# A minibinder against NTF2-related export protein

The target is the NTF2-related export protein of the melanogaster group.

Target sequence: MNSELKRKVESCAHTAEDFARLYYASIDNRRQQVGRLYLENATLSWNGNGACGREVIERHFLDLPPSRHYNTTLDAQPIFDPAVGSMITYIILAGGNVQFGDDRRRNFQQTFIVTAVNDKWKIASDCYRLQD

Starting minibinder: SKEYEEQKKLIERFFDRQIKTLEDAAKEMERLAKKGGKFDFKGFFLSLLLFKRIKQQLPQNKKAMMEALREAFKN

In silico complex, binder last:
């Protein structure tokens, strides 16, 4: 692994930690602001329900009960595929437990594709699954 | 050694979890892309492609990590 690639991988890990912290704080405590984390044309698969575009995604999350996420796993790596072009793009895999409203705690797994836009990380793709 | 076998199992569980997660995510993106949604079939298809390609790299990454572990315990 060359020095530039190693630096990009290390930067990816730090970015993923910061992004996940921001994301779950937003979805749990500042739900009305979570749409700002998505690209205008972002896609979401939420437990089998599809949503396309920031506005639709925002509405989807506002209709969900209040949540509290407890993260236990976080993995990330850069994407070097030609399909992302010259944009700095990471895949982030996050997992743990979540409680919606007063329901029982459930396991979740969430996969993000994020890209850098104007010094901000924005979600291009989001796949959220409840697993139990 | 016992320490080696414990670390080996941790690496195996780590990659099994990543493979399963990416498989599930790709299946959801494929299902949504096939529904032919008016708005953005291209977005779901791109996500599917990326998830599949990353998953395909995981076996080689696992092999490299296992070799590094073996070298670390060689002495």
């Amino acid at each position: 692994m060359n020095s530039e690639l190693k630096r990009k991988v290390e930067s990816c890990a730090h970015t993923a930690e910061d992004f996940a912290r921001l994301y779950y704080a937003s979805i749990d405590n500042r739900r009305q602001q979570v749409g700002r984390l998505y690209l205008e044309n972002a896609t979401l698969s939420w437990n089998g329900n599809g949503a396309c575009g920031r506005e639709v995604i925002e509405r989807h999350f506002l209709d969900l009960p209040p949540s509290r996420h407890y993260n236990t796993t976080l993995d990330a790596q850069p994407i070097f595929d030609p399909a992302v072009g010259s944009m700095i793009t990471y895949i982030i895999l996050a997992g743990g437990n979540v409680q919606f409203g007063d329901d029982r705690r459930r396991n979740f797994q969430q996969t993000f594709i994020v890209t850098a836009v104007n010094d901000k990380w924005k979600i291009a793709s989001d796949c959220y699954r409840l697993q139990d | 050694s016992k320490e080696y076998e414990e670390q080996k199992k941790l690496i195996e569980r780590f990659f099994d979890r990543q493979i399963k997660t990416l498989e599930d995510a790709a299946k959801e993106m494929e299902r949504l892309a096939k529904k032919g949604g008016k708005f953005d079939f291209k977005g779901f298809f791109l996500s599917l492609l990326l998830f599949k390609r990353i998953k395909q790299q995981l076996p080689q990454n696992k092999k490299a990590m296992m070799e590094a572990l073996r070298e670390a315990f060689k002495n």

All structures and binding outcomes here come from computed models of the complex, and none has been measured.

## Asp40Trp/Leu49Asn

On the binder's second helix, Asp40 grazes target Cys52, while Leu49 has no lasting partner. Should these mutations be adopted, the target is predicted to be held far more weakly. The variant cannot be placed reliably on the target, so no contacts explain the loss. The starting design stays.

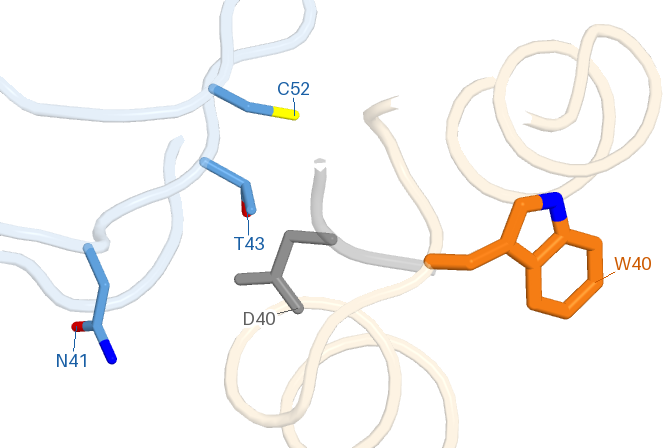
Asp40Trp near target Asn41, Thr43 and Cys52, with the old side chain gray, the new one orange and target residues blue. These views use one predicted model apiece and draw its polar contacts as dashes; a bond that most other predictions lack is treated as absent in the text.

## Phe15Tyr/Gln57Ser

Phe15, on the binder's first helix, makes no regular target contact, and Gln57, on the second, only brushes target Gln77. The computed verdict is that the pair matters little. Neither new side chain engages the target steadily, which suggests that both are peripheral here. Neither is kept.

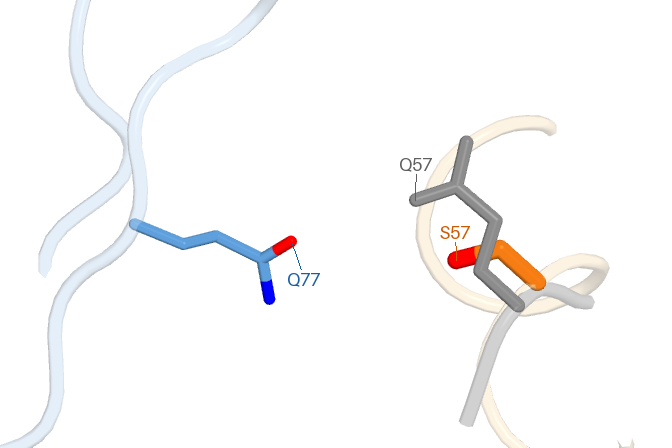
Gln57Ser beside target Gln77.

## Leu22Met/Arg31Glu

In the first helix, Leu22 rests on target Leu93, and Arg31 hydrogen-bonds to the backbone of target Gly48. This variant is predicted to bind far less tightly than the starting design. No dependable complex emerges. Methionine is more flexible than leucine and glutamate cannot donate arginine's hydrogen bond, so either could contribute.

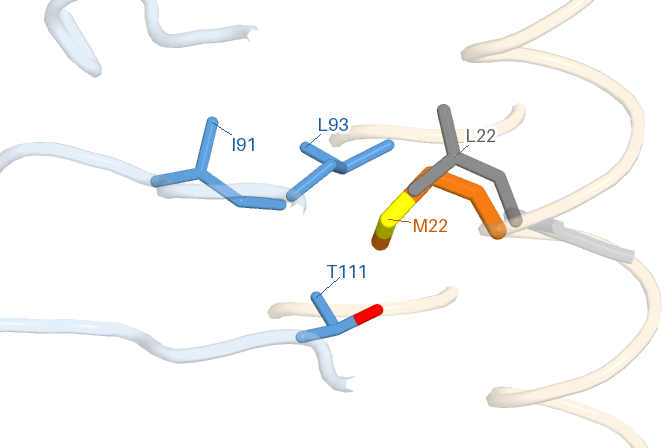
Leu22Met among target Ile91, Leu93 and Thr111.

## Arg17Asn/Phe39Ile/Gly43Gln

Binder Arg17 lies against target Thr73, Phe39 against target Cys52, and Gly43 just reaches target Thr43. The predicted effect on binding is a large loss. The binder's placement becomes uncertain, and the cost of shortening two side chains cannot be separated from that of enlarging the glycine.

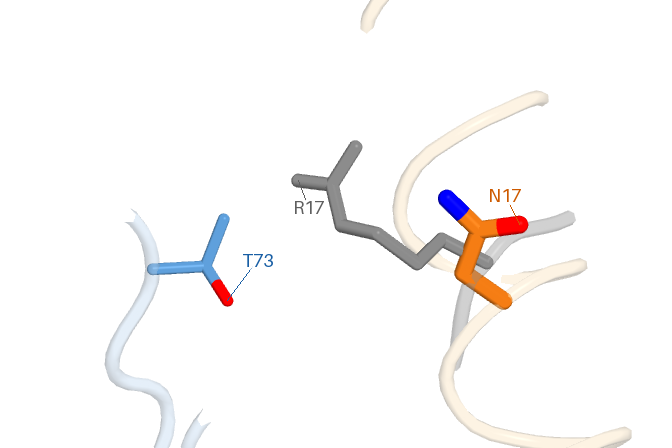
Arg17Asn beside target Thr73.

## Glu28Gln/Gly43Ser

Binder Glu28 touches target Cys127 and forms a salt bridge with target Arg129, while Gly43 skims target Thr43. Of the starting design and this variant, the better predicted binder is the starting design.

Gln28 hydrogen-bonds to target Ser45 and the Gly48 backbone, and Ser43 to target Asn41. These neutral bonds may not repay the lost charge pair, although binder Met29, Arg31 and Phe44 also lose contacts.

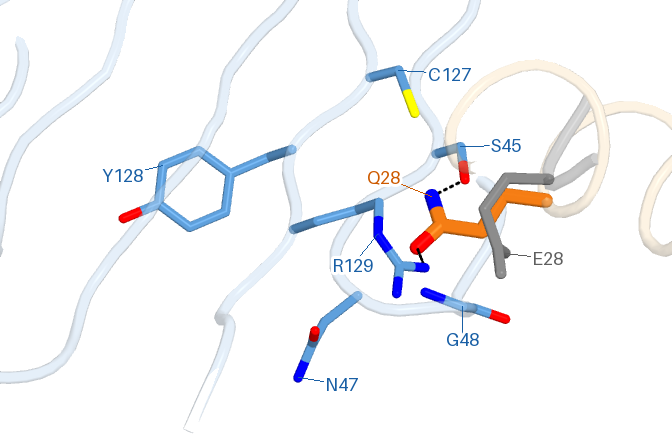
Glu28Gln with target Ser45, Gly48, Cys127 and Arg129.

## Ala25Tyr/Arg53His

Ala25 in the first helix sits against target Cys127, and Arg53 in the second pairs with target Asp81. The mutations leave a much weaker predicted binder, with no trustworthy bound arrangement. Tyrosine may be too large for the alanine's space, and the shorter, mostly neutral histidine is unlikely to preserve the salt bridge.

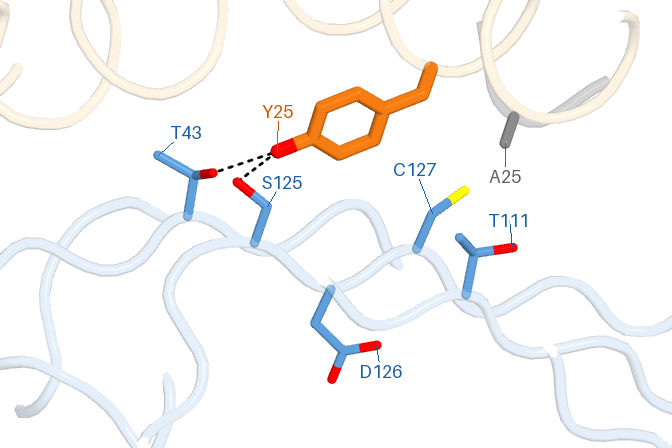
Ala25Tyr near target Thr111, Ser125 and Cys127.

## Leu49Tyr/Ile54Gln

In the second helix, Leu49 has no settled contact, whereas Ile54 nestles against target Ile79 and Ile91. With these mutations, the target is expected to be held far more weakly.

Tyr49 gains a hydrogen bond to target Asp81, but Gln54 loses target Ile79, and binder Ser47 loses its bond to target Ser125. A long polar side chain against hydrophobic Ile91 is a plausible cause. The starting design remains the best so far.

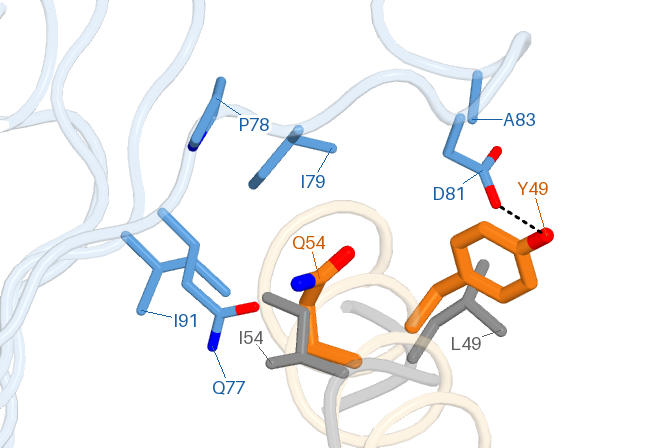
Ile54Gln and Leu49Tyr with target Ile79, Asp81, Ala83 and Ile91.

## Thr21Arg/Glu28Asp/Leu32Ile

Along the first helix, Thr21 meets target Leu93 and hydrogen-bonds to target Gln109, Glu28 pairs with target Arg129, and Leu32 covers target Ser45 and Gly50. The computed verdict is beneficial, and all three mutations are carried forward.

Arg21 reaches target Thr73 with a hydrogen bond while still lying over Leu93 and Gln109. Asp28 retains the salt bridge, and Ile32 extends its packing to target Gly48 and Asn49. Wider coverage with the charge pair intact may explain the gain, but no single mutation can be credited.

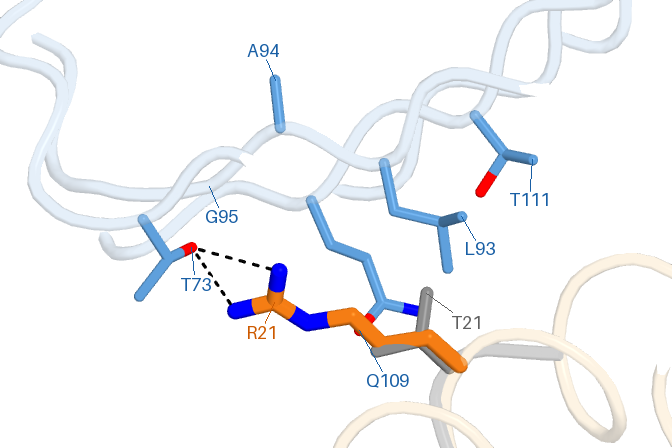
Thr21Arg with target Thr73, Leu93 and Gln109.

## Phe14Tyr/Ala64Ile

Binder Phe14 presents its ring to target Asp75, while Ala64 has no stable target contact. This variant is predicted to bind more tightly than the best design so far, and replaces it.

Tyr14 hydrogen-bonds to Asp75, and binder Arg21 gains a salt bridge to the same carboxylate. Polar partners probably suit this acid better than a bare ring does. Ile64 stays out of the interface, though an indirect effect is possible.

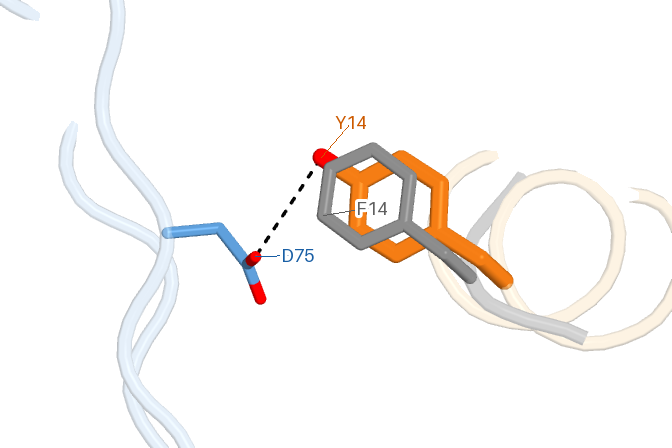
Phe14Tyr beside target Asp75.

## Arg21Glu/Leu49Tyr

Binder Arg21 bonds to target Thr73 and Asp75, and Leu49 now grazes target Ala83. The binding prediction is essentially no change, and the pair is not kept.

Glu21 gives up those bonds but still lies on target Leu93 and Gln109, while Tyr49 hydrogen-bonds to target Asp81. Either packing matters more than charge at position 21, or the mutations offset each other.

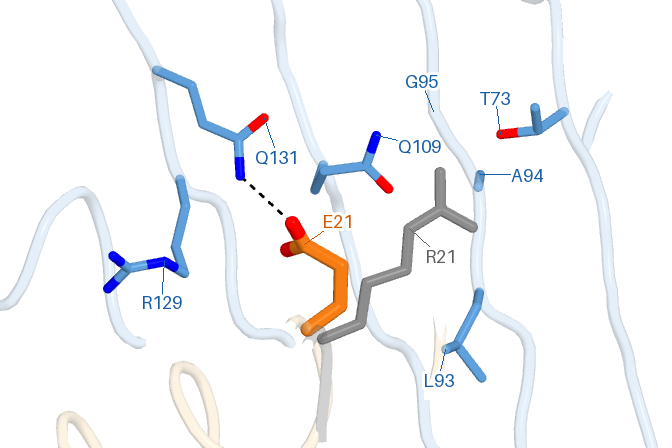
Arg21Glu with target Thr73, Leu93 and Gln109.

## Arg21Ala/Met29His/Phe44Gln

Besides its polar bonds, binder Arg21 covers target Leu93 and Gln109. Met29 contacts target Ser45 and Cys127, and Phe44 contacts target Thr43 and Gly50. Between this variant and the best design so far, the prediction prefers the existing design.

Ala21 retains only Gln109, His29 hardly reaches the target, and Gln44 retains only Thr43. Binder Leu22 also leaves target Leu93. Thinner packing across both helices is the likely cost.

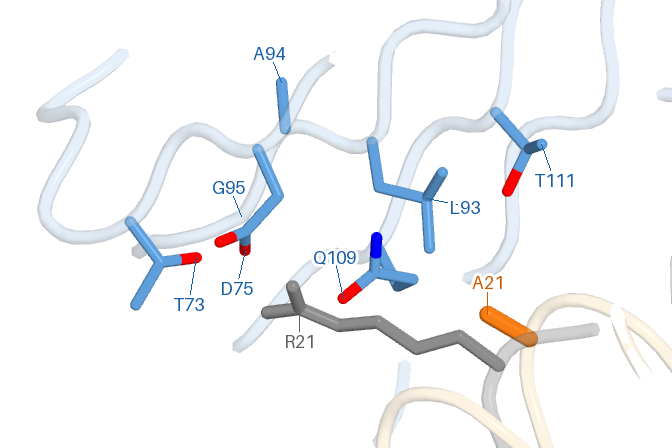
Arg21Ala with target Thr73, Asp75, Leu93 and Gln109.

## Ala25Arg/Met29Ala

Binder Ala25 and Met29, a helical turn apart, both touch target Cys127. Mutating them leaves a far weaker binder in the prediction, and no reliable complex to inspect. As with tyrosine, a large residue at position 25 may crowd the target's sheet, although removing the methionine's packing could also matter.

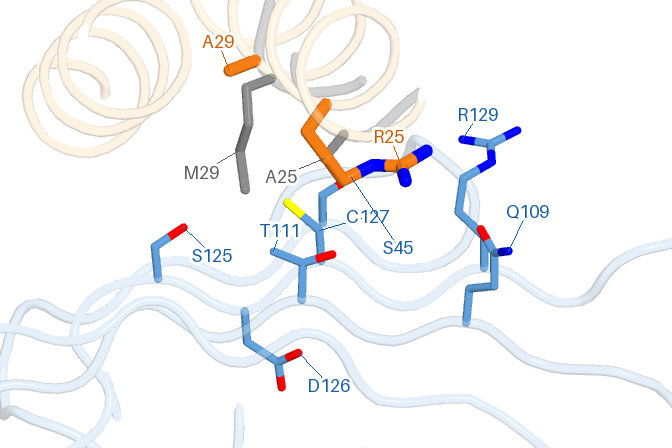
Ala25Arg and Met29Ala near target Ser45, Thr111, Cys127 and Arg129.

## Leu49Met/Ile54Ala

Binder Leu49 brushes target Ala83, and Ile54 lies on target Ile79 and Ile91. Should this pair be adopted, the target is expected to be held about equally tightly.

Met49 finds no steady partner. Ala54 keeps Ile91, and its backbone hydrogen-bonds to target Gln77, perhaps compensating for the smaller hydrophobic surface. The best design so far is unchanged.

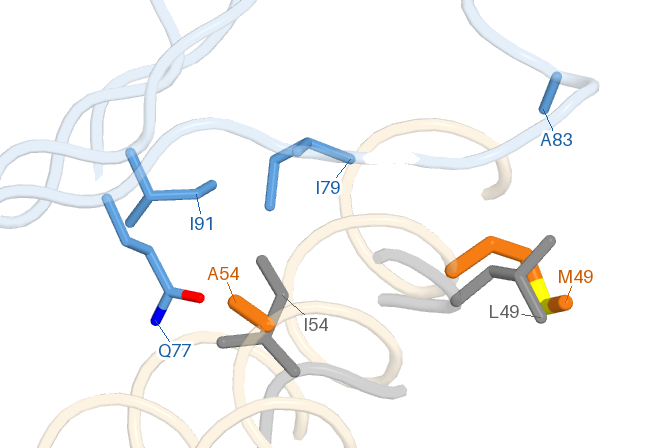
Ile54Ala and Leu49Met with target Gln77, Ile79, Ala83 and Ile91.

## Phe44Gln/Ser47Leu

On the second helix, Phe44 covers target Thr43 and Gly50, and Ser47 hydrogen-bonds to target Ser125. The computed verdict is strongly detrimental, and the binding geometry is unresolved. Leucine adds bulk and removes a hydroxyl, which may disrupt a close polar contact, but Phe44Gln also appears in an earlier losing variant.

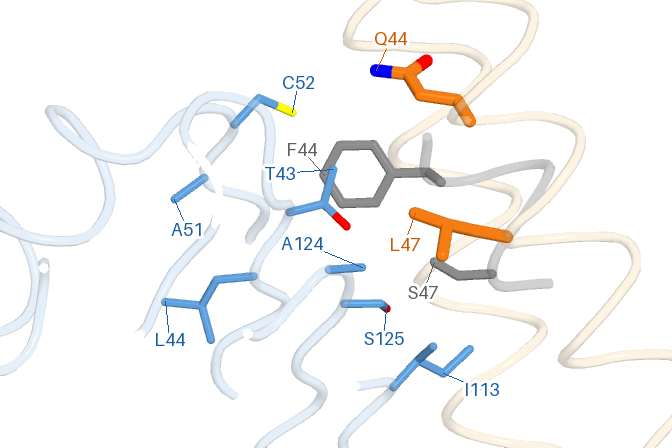
Ser47Leu and Phe44Gln near target Thr43, Cys52, Ile113 and Ser125.

## Tyr14Arg/Ile54Ser

Binder Tyr14 hydrogen-bonds to target Asp75, and Ile54 makes nonpolar contact with target Ile79 and Ile91. This variant is modelled as binding more tightly than the best design so far, and both mutations are carried forward.

Arg14 forms a salt bridge with Asp75, as binder Arg21 gives up its own. Ser54 hydrogen-bonds to target Gln77 through both backbone and side chain. Each offers a plausible polar match, and their shares of the gain are unknown.

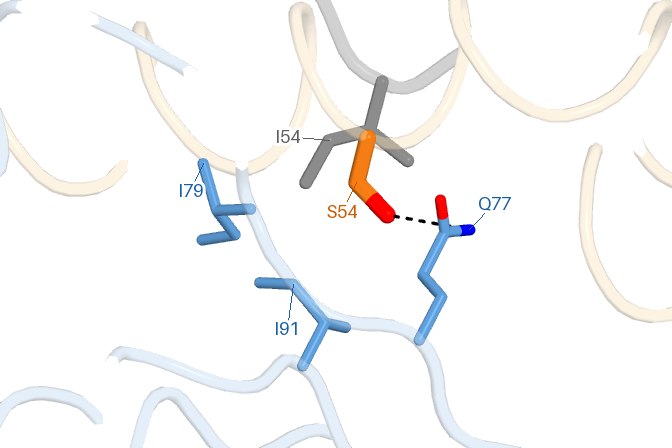
Ile54Ser with target Gln77, Ile79 and Ile91.

## Arg17Lys/Gln57Ser

Binder Arg17 now pairs with target Asp75 as well as touching target Thr73, while Gln57 skims target Gln77. The predicted change in binding is a loss.

Lys17 holds neither contact, and Ser57 only grazes target Pro78, Ile79 and Phe80. Since Gln57Ser belongs to an earlier neutral variant, suspicion falls on lysine, which keeps the charge but lacks arginine's broad guanidinium group.

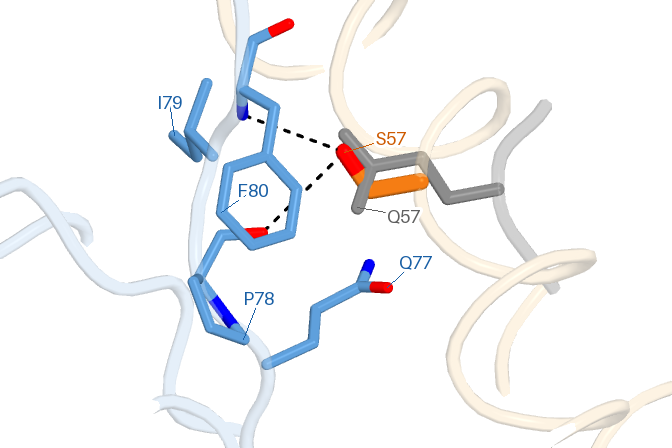
Gln57Ser near target Gln77, Pro78, Ile79 and Phe80.

## Arg14Met/Leu49Ile

Binder Arg14 is paired with target Asp75, and Leu49 lightly touches target Ala83. Of this variant and the best design so far, neither is the clearly better predicted binder, so the design stands.

Met14 scarcely reaches Asp75, and Ile49 has no regular contact. The salt bridge from position 14 appears dispensable, perhaps because binder Arg17 still serves the same acid.

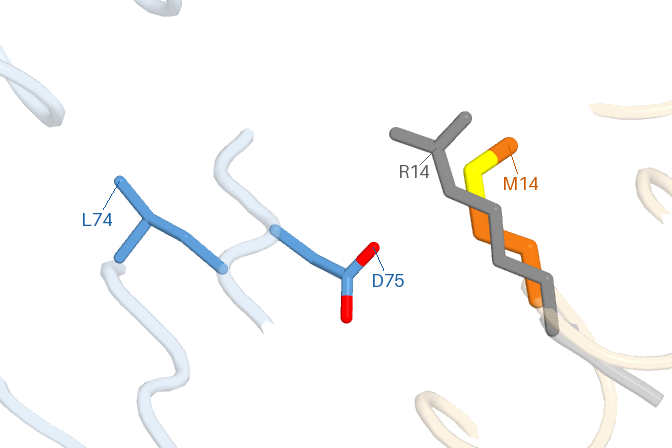
Arg14Met beside target Leu74 and Asp75.

## Asp28Glu/Ile32Arg/Ser54Leu

Binder Asp28 pairs with target Arg129, Ile32 covers target Ser45, Gly48 and Gly50, and Ser54 bonds to target Gln77. These mutations leave a binder predicted to be much weaker.

Glu28 makes no salt bridge, Arg32 keeps only glancing contacts, and Leu54 trades hydrogen bonds for packing against target Gln77 and Ile91. Glutamate does form the bridge in the starting design, so its failure here may reflect disturbance from nearby Arg32.

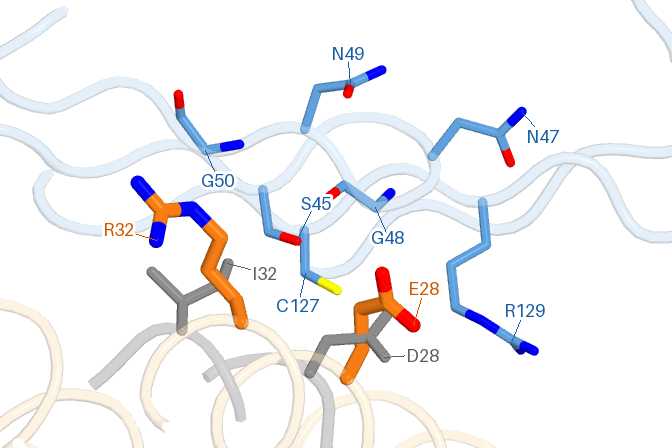
Asp28Glu and Ile32Arg with target Ser45, Gly48, Gly50, Cys127 and Arg129.

## Arg14Tyr/Phe39Ile/Ala68Glu

Binder Arg14 bridges to target Asp75, Phe39 now only brushes target Cys52, and Ala68 has no steady partner. With these mutations, the target is predicted to be held far more weakly.

Tyr14 hydrogen-bonds to Asp75, Ile39 meets Cys52, and Glu68 remains unengaged, but binder Arg17 loses target Thr73 and Asp75. That may be only part of the cause: Tyr14 features in an earlier gain, whereas both variants containing Phe39Ile fare badly, for reasons the contacts do not show.

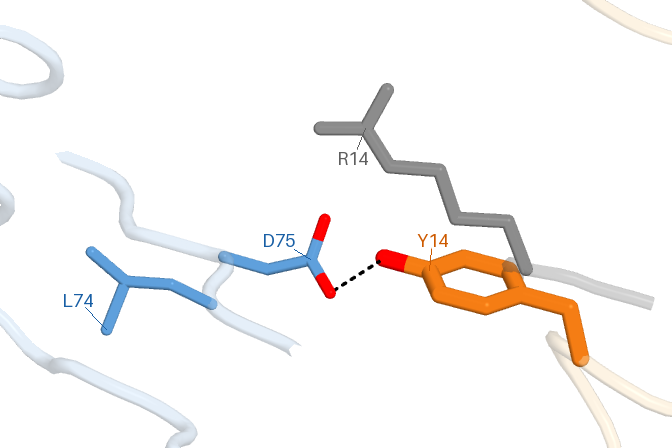
Arg14Tyr beside target Leu74 and Asp75.

## The final design and what the target favors

The best design overall is the Tyr14Arg/Ile54Ser variant. It differs from the start by Phe14Arg/Thr21Arg/Glu28Asp/Leu32Ile/Ile54Ser/Ala64Ile and is predicted to bind far better.

Final sequence: SKEYEEQKKLIERRFDRQIKRLEDAAKDMERIAKKGGKFDFKGFFLSLLLFKRSKQQLPQNKKIMMEALREAFKN

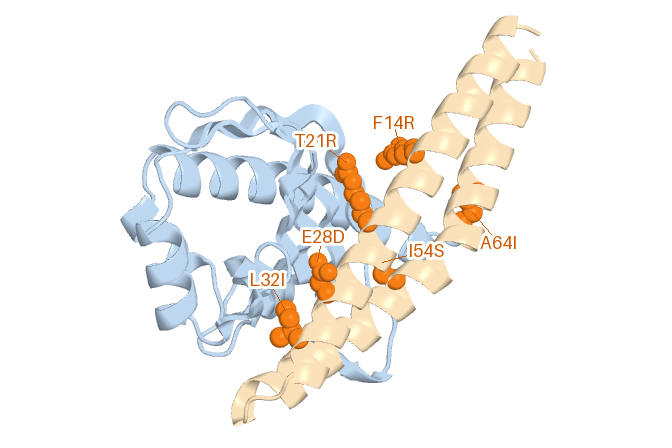
The final complex, with the target pale blue, the binder pale orange and side chains that differ from the start as orange spheres.

Because every variant combines mutations, preferences at single positions are inferences. The predictions favor a nonpolar center, with binder Leu22, Leu50 and Phe51 covering the target patch of Ile79, Val84, Ile91, Leu93 and Ile113. Beside it, they favor a small Ala25 against target Cys127, and hydrophobic Met29, Ile32 and Phe44 over the target surface around Thr43, Ser45 and Gly50.

Around this center, the favored design matches charges. Binder Asp24 and Asp28 face target Arg129, Arg53 faces target Asp81, and Arg17 faces target Asp75, supported by a more replaceable Arg14. Small hydroxyl side chains suit binder positions 47 and 54, opposite target Ser125 and Gln77. Position 21 seems to accept either charge if the side chain is long enough to pack.

The predictions argue against bulk at binder positions 25 and 47, lysine or asparagine at 17, a neutral amide at 28, arginine at 32, isoleucine at 39, and glutamine at 44 or 54. They favor adding polar bonds while the central packing and the charge pairs to target Arg129 and Asp81 stay in place.